Substitutions in a minibinder against a DUF3006 domain-containing protein from Eubacteriales

Target sequence: MDLLIVDRIEENTAVCEDEQGNMQSIPLSQLPAGVKEGDCLVRKEDGYLIDRQLTQRRRQEILDLQNSLWN

Starting binder: NIIAYYRAKLEEAFSKNEGEKTVEIVLAMAEDVAPLLPPKDAERVRRAAEKFREIYNELKASGMVGVAYWLRTSAELVADVFEELLEEAKANQ

Modelled complex:
Amino acid sequence: MDLLIVDRIEENTAVCEDEQGNMQSIPLSQLPAGVKEGDCLVRKEDGYLIDRQLTQRRRQEILDLQNSLWN
Amino acid sequence: NIIAYYRAKLEEAFSKNEGEKTVEIVLAMAEDVAPLLPPKDAERVRRAAEKFREIYNELKASGMVGVAYWLRTSAELVADVFEELLEEAKANQ
């Protein structure tokens, strides 16, 4: 429920995918500075944070699945 | 351009968050591209599209966050690879 991945950045919003696969548009003003496509966001007490370890792990998982298309 | 046609269809599906449609488009693209390639590459193209569908179904079932993100980035990669294969096939004529 509290995990998002940034699908894309538009002018003033991030379009994020939640755990149910639904898209949510979140104003960039409510997100950490420097947020970018592929970042995983975790809801904490004071809003959203970038989970850097989960982001790294999820990027690697996505890359591995992409590479497996060609095996 | 066959790949440009499919990229446009993919962009429309991405904008509407239509995962099933994205898979259909990738499968259709592979069927249009494969006959234009050497048999070995045609097999790779068709197999990649089938694996794309299989992975999508597995990710949906697993509940992993980022299925739509994987779909978009992977469909774009697939289009890139198919385009490169078509260019190689033309260069070897």

All structures here are models, and every effect on binding is a prediction drawn from them, not a measurement.

1. The first mutant combines I55E, L59M, V65Y and S74P. Binder Ile55 and Leu59 rest on target Leu65, loop residue Val65 on target Leu3, Leu4 and Asp18, and Ser74 hydrogen-bonds to target Gln66. The set likely makes the binder much looser than the starting design. No reliable complex emerges. Proline inside helix 4 and a charge against leucine are plausible causes, but neither is isolated.

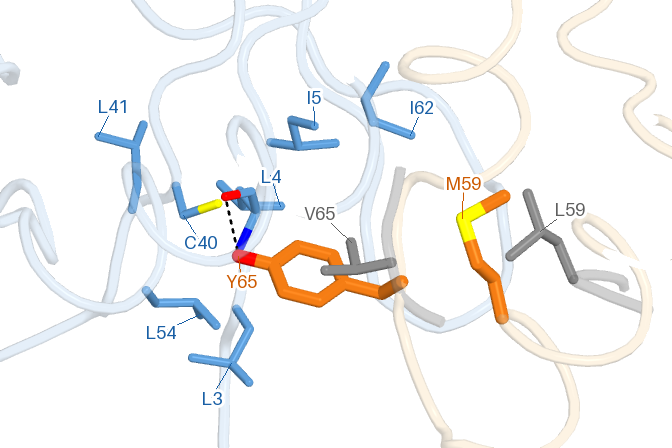
V65Y and L59M near target Leu3, Leu4, Ile5 and Ile62, with old side chains gray, new ones orange and target residues blue. These views use one predicted model apiece and draw its polar contacts as dashes; the text goes by what most predictions agree on, which may be fewer bonds.

2. Y69W enlarges a helix 4 residue that sits against target Ile5, Asp7, Glu37, Gly38 and Ile62. Predicted affinity is severely compromised. Tryptophan keeps those neighbors, reaches target Arg59 and hydrogen-bonds to Glu37, while its backbone bond shifts from target Glu17 to Asp7. Binder Ala68 stops packing on Glu17. These contacts hardly explain so large a drop, though the bigger ring may fit poorly.

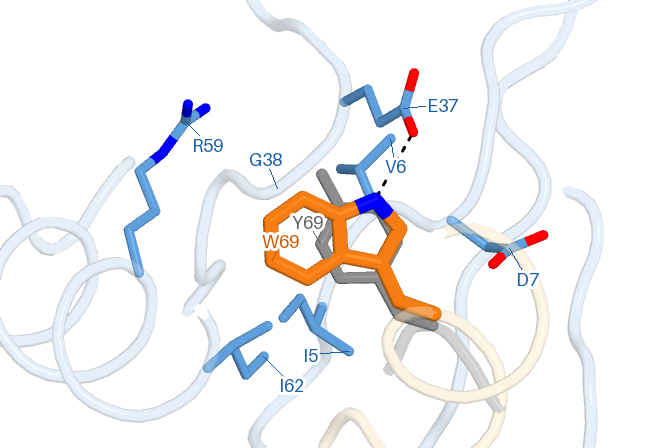
Y69W among target Ile5, Asp7, Glu37, Gly38, Arg59 and Ile62.

3. Next come K51F and S74T. Binder Lys51, in helix 3, lies on target Leu69 and hydrogen-bonds to the backbone of Ser68 and Asn71; binder Ser74 bonds to target Gln66. The pair is predicted to hurt binding badly. Thr74 keeps its bond and adds packing, but Phe51 retains only the Leu69 contact, and binder Arg47 also loses target Asn71. Losing these polar ties to the target's tail may be the cost.

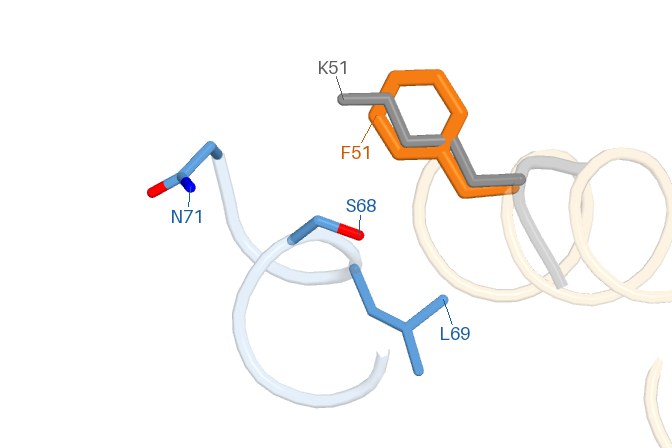
K51F beside target Ser68, Leu69 and Asn71.

4. V65I lengthens the binder loop residue that touches target Leu3, Leu4 and Asp18 and bonds through its backbone to Arg58. Carrying it, the binder is expected to bind better than the starting design. Ile65 gives up the Arg58 bond but reaches target Ile5, probably covering this hydrophobic strand more fully. This mutant becomes the best design so far.

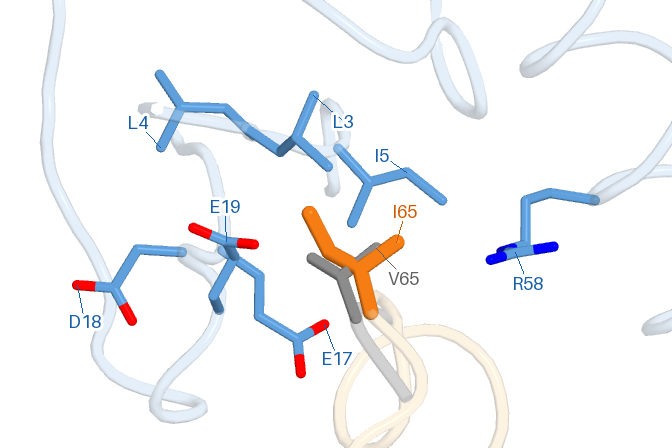
V65I beside target Leu3, Leu4, Ile5, Asp18 and Arg58.

5. I65Q and A68P replace that isoleucine and binder Ala68, which packs against target Glu17 and bonds to it through the backbone. The computed effect is strongly unfavorable. Gln65 now only grazes target Gln20, Gly21 and Asn22, Pro68 makes only faint contact, and binder Leu59 and Met64 lose their packing. The loop appears displaced, perhaps partly because proline has no backbone hydrogen to donate.

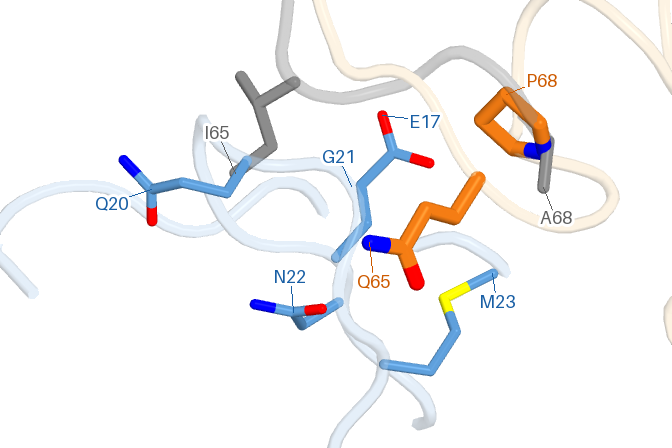
I65Q and A68P near target Glu17, Gln20, Gly21, Asn22 and Met23, with the old binder laid onto the new pose.

6. I65Q alone removes the binder isoleucine from target Leu3, Leu4, Ile5 and Asp18. The modeled interaction is weaker than that of the best design so far. Gln65 touches target Leu3 and Glu19 and regains the Arg58 backbone bond, but neither it nor binder Tyr69 covers Ile5, a likely cost. The loss is milder than in mutant 5, suggesting that proline added to it there.

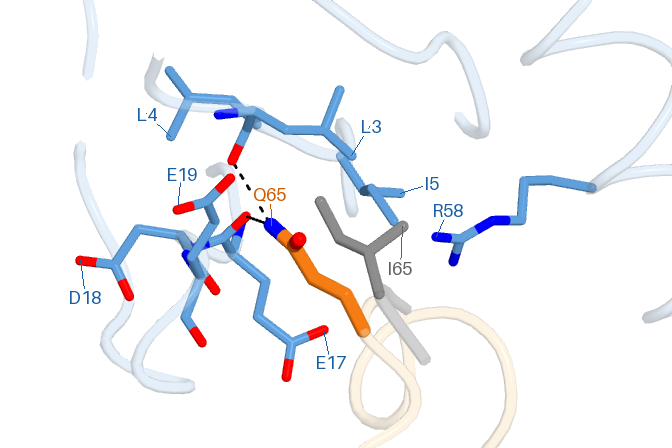
I65Q beside target Leu3, Ile5, Glu19 and Arg58.

7. A48F and S74W enlarge two small binder residues: Ala48 in helix 3, against target Trp70, and Ser74, bonded to target Gln66. They likely make the binder far looser than the best design so far. The model finds no dependable binding arrangement. One or both rings may crowd the target helix.

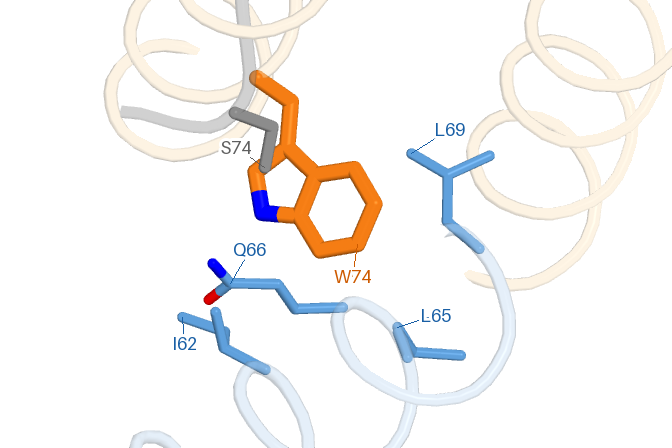
S74W near target Ile62, Leu65, Gln66 and Leu69.

8. N17Y changes a binder loop residue that hydrogen-bonds to the backbone of target Gly21. Predicted affinity is essentially unaltered. Tyr17 bonds to target Asp7 and Arg8 and lies against Val15 and Met23, but binder Ala68 and Tyr69 lose some contact with target Glu17 and Ile5. Gains and losses may cancel, and the substitution is not kept here.

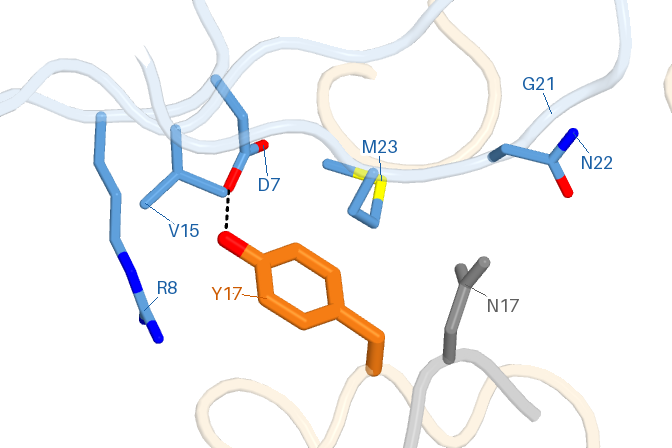
N17Y among target Asp7, Arg8, Val15, Gly21 and Met23.

9. This mutant carries I55A, L59M, I65A and L77E. Binder Ile55 and Leu59 contact target Leu65, Ile65 covers the target's Leu3 to Ile5 stretch, and Leu77 only brushes target Gln66 and Trp70. Together the substitutions are expected to hurt binding. Met59 keeps its contact and Glu77 stays marginal, but Ala55 scarcely reaches target Leu65 and Ala65 makes only a backbone bond to target Arg58. Lost hydrophobic packing is the likely reason.

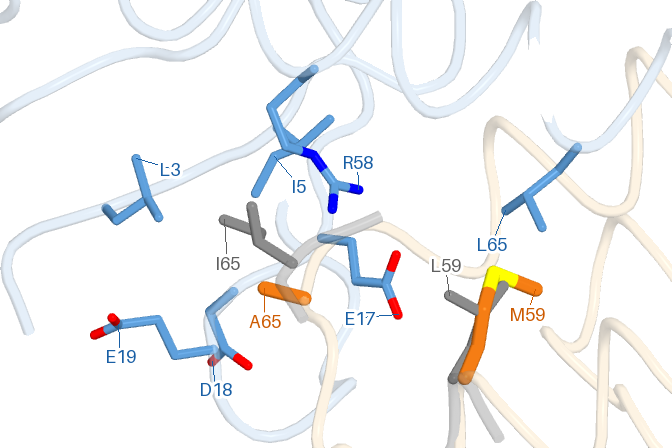
I65A and L59M near target Leu3, Ile5, Arg58 and Leu65.

10. R47Q, A48V, I55A and A68V come together. Binder Arg47 bonds to the backbone of target Asn71, while Ala48, Ile55 and Ala68 touch target Trp70, Leu65 and Glu17, respectively. Carrying these, the binder is predicted to bind worse than the best design so far. Val48 and Ala55 keep their partners, and Val68 adds target Gly21 and Met23. However, Gln47 has no lasting contact, and binder Lys51 and Phe82 release target Ser68 and Trp70. No single substitution can be blamed.

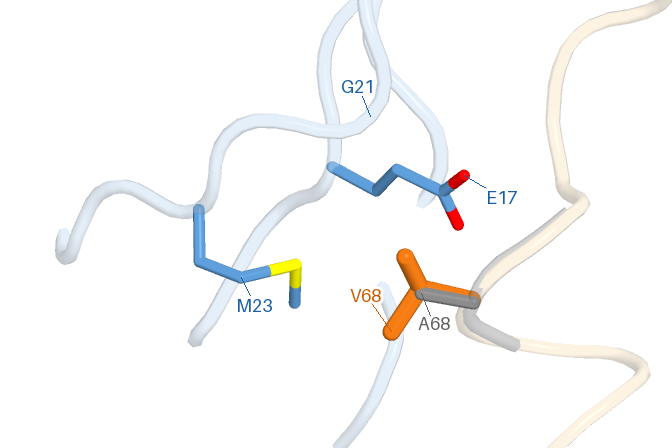
A68V beside target Glu17, Gly21 and Met23.

11. R44F alters a binder helix 3 residue with no consistent target contact. The computed effect is about neutral. Phe44 and binder Leu77 now meet target Trp70, while binder Val78 and Phe82 leave it. The new ring seems to trade one contact for another, and is not kept.

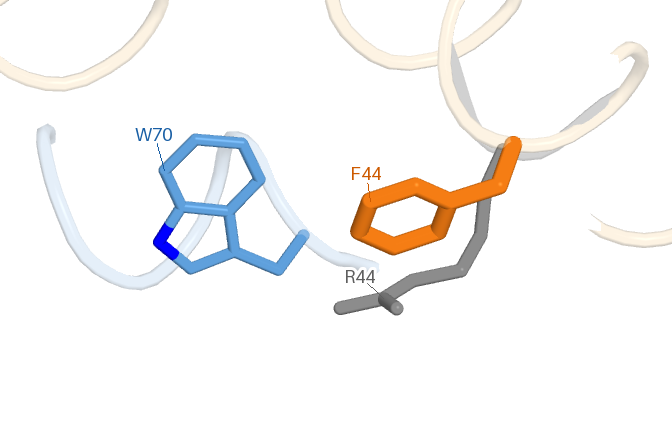
R44F beside target Trp70.

12. N17Y, I65Q, A68P and W70F are combined. Binder Asn17 bonds to target Gly21, Ile65 covers target Leu3 to Ile5, Ala68 meets target Glu17, and the binder's Trp70, in helix 4, rests on target Ile62 and Leu65. The modeled interaction is stronger than that of the best design so far. Gln65 now hydrogen-bonds to the backbone of target Leu3, Glu17 and Asp18 while covering Ile5. Tyr17 bonds to target Asp7, Pro68 lies against Glu17, and Phe70 keeps target Leu65. The pair that fared badly in mutant 5 thus works with Tyr17 and Phe70 present, perhaps because the loop can settle where glutamine's amide finds partners. All four are carried forward.

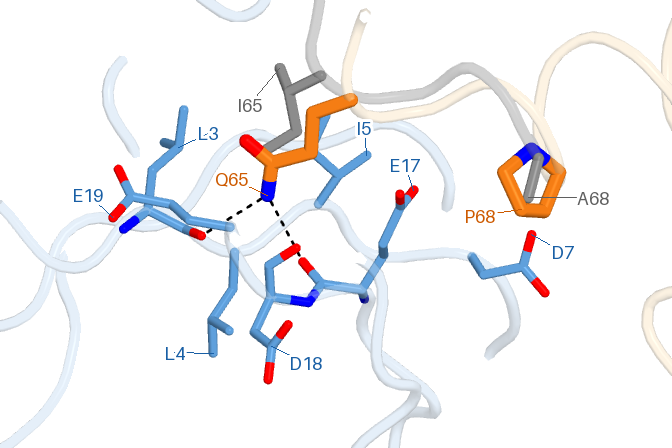
I65Q and A68P near target Leu3, Ile5, Glu17 and Asp18.

13. T73V and S74T change adjacent binder residues in helix 4, both hydrogen-bonded to target Gln66. They likely make the binder tighter than the best design so far. Val73 gives up its bond and makes little contact, whereas Thr74 both bonds to and packs against Gln66. Binder Pro68 also gains target Met23. Threonine's extra methyl may improve the fit, which would point to K51F as the problem in mutant 3, though S74T is never tested alone. Both are kept.

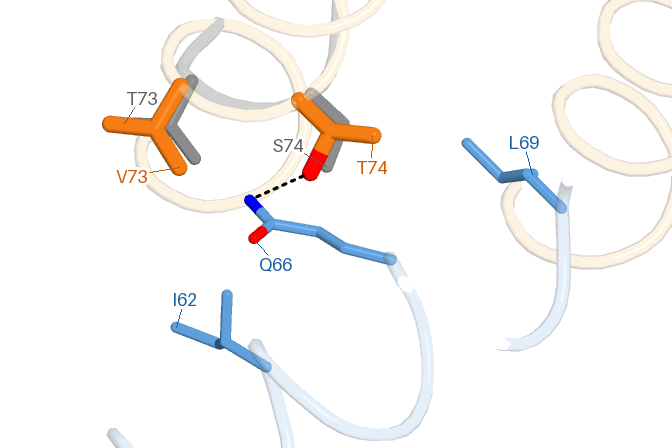
S74T and T73V near target Ile62, Gln66 and Leu69.

14. Q65R and L77F replace binder Gln65, with its bonds to the target backbone, and Leu77, which lies on target Gln66. Predicted affinity is compromised. Phe77 adds target Trp70, but Arg65 keeps only its links to target Asp18, Glu19 and Arg58, losing Leu3, Ile5 and Glu17. Arginine may be too long to sit as glutamine does, although its effect is not isolated.

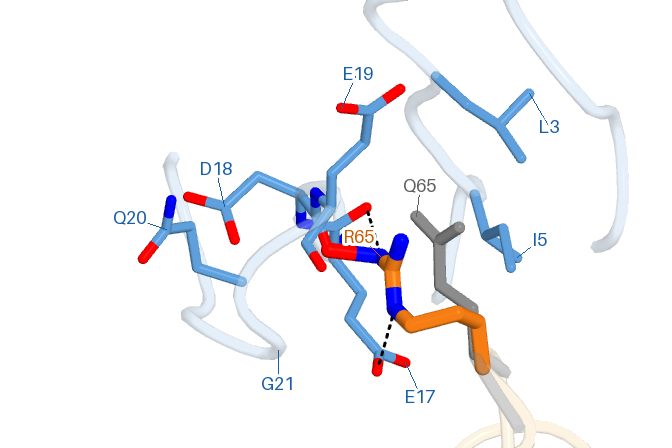
Q65R near target Leu3, Ile5, Glu17, Asp18 and Glu19.

15. R44E reverses the charge of a binder residue that only skims target Trp70. It is not expected to change binding appreciably. Glu44 rests against Trp70 and other contacts hold, suggesting a tolerant edge position. The substitution is not kept.

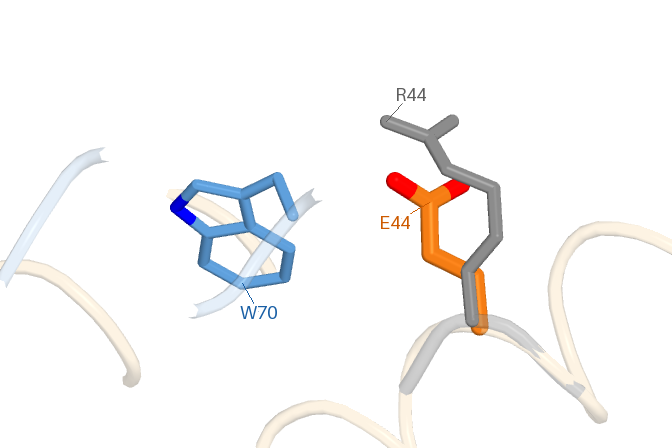
R44E beside target Trp70.

16. R47K shortens the binder residue that bonds to the backbone of target Asn71. Carrying it, the binder is predicted to bind much like the best design so far. Lys47 makes no persistent contact, so that bond appears dispensable here. Arg47 stays.

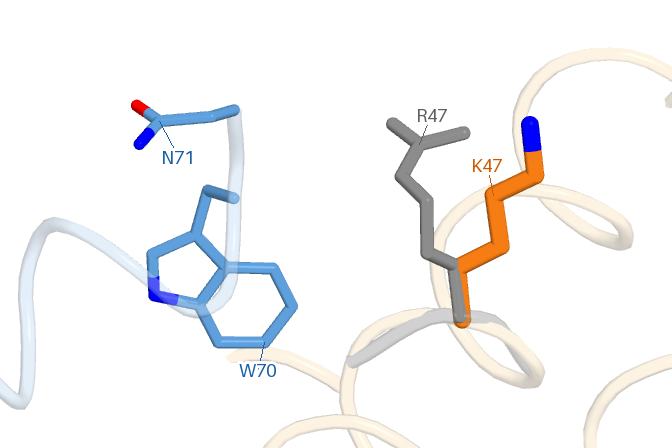
R47K near target Trp70 and Asn71.

The best design overall is mutant 13, with a confidently modeled interface and far better predicted binding than the start. It carries N17Y, V65Q, A68P, W70F, T73V and S74T.

Final binder: NIIAYYRAKLEEAFSKYEGEKTVEIVLAMAEDVAPLLPPKDAERVRRAAEKFREIYNELKASGMQGVPYFLRVTAELVADVFEELLEEAKANQ

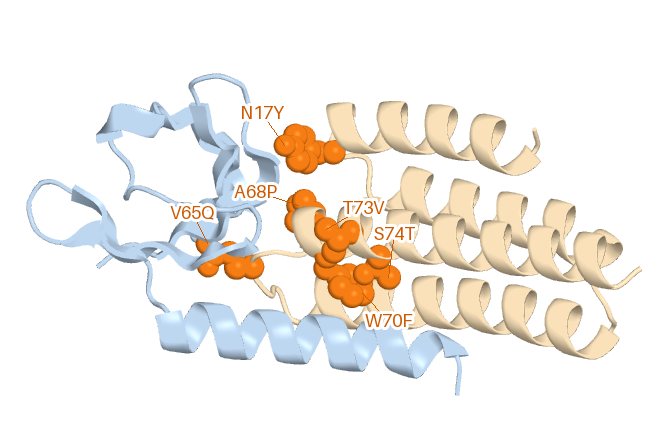
The final complex, with the target pale blue, the binder pale orange and side chains that differ from the start as orange spheres.

The predictions favor a binder that holds both the target's strands and its C-terminal helix. On the strands, binder position 65 should reach target Leu3 and Ile5, with either isoleucine or a glutamine that also bonds to the target backbone. Glutamine is favored only in the company of Tyr17, Pro68 and Phe70. Position 69 prefers tyrosine to tryptophan, and binder Arg72 provides a salt bridge to target Glu37.

Along the helix, the favored design covers target Ile62, Leu65, Leu69 and Trp70 with hydrophobic binder residues: Ala48, Ile55, Leu59, Phe70, Val81 and Phe82. It keeps Lys51 to bond to the target backbone and a small hydroxyl side chain at 74 for target Gln66. Binder position 44 tolerates varied chemistry, and 47 accepts lysine. On the evidence of combined substitutions, the predictions argue against large rings at 48, 51 and 74, proline at 74, alanine or glutamate at 55, and alanine, arginine or tyrosine at 65.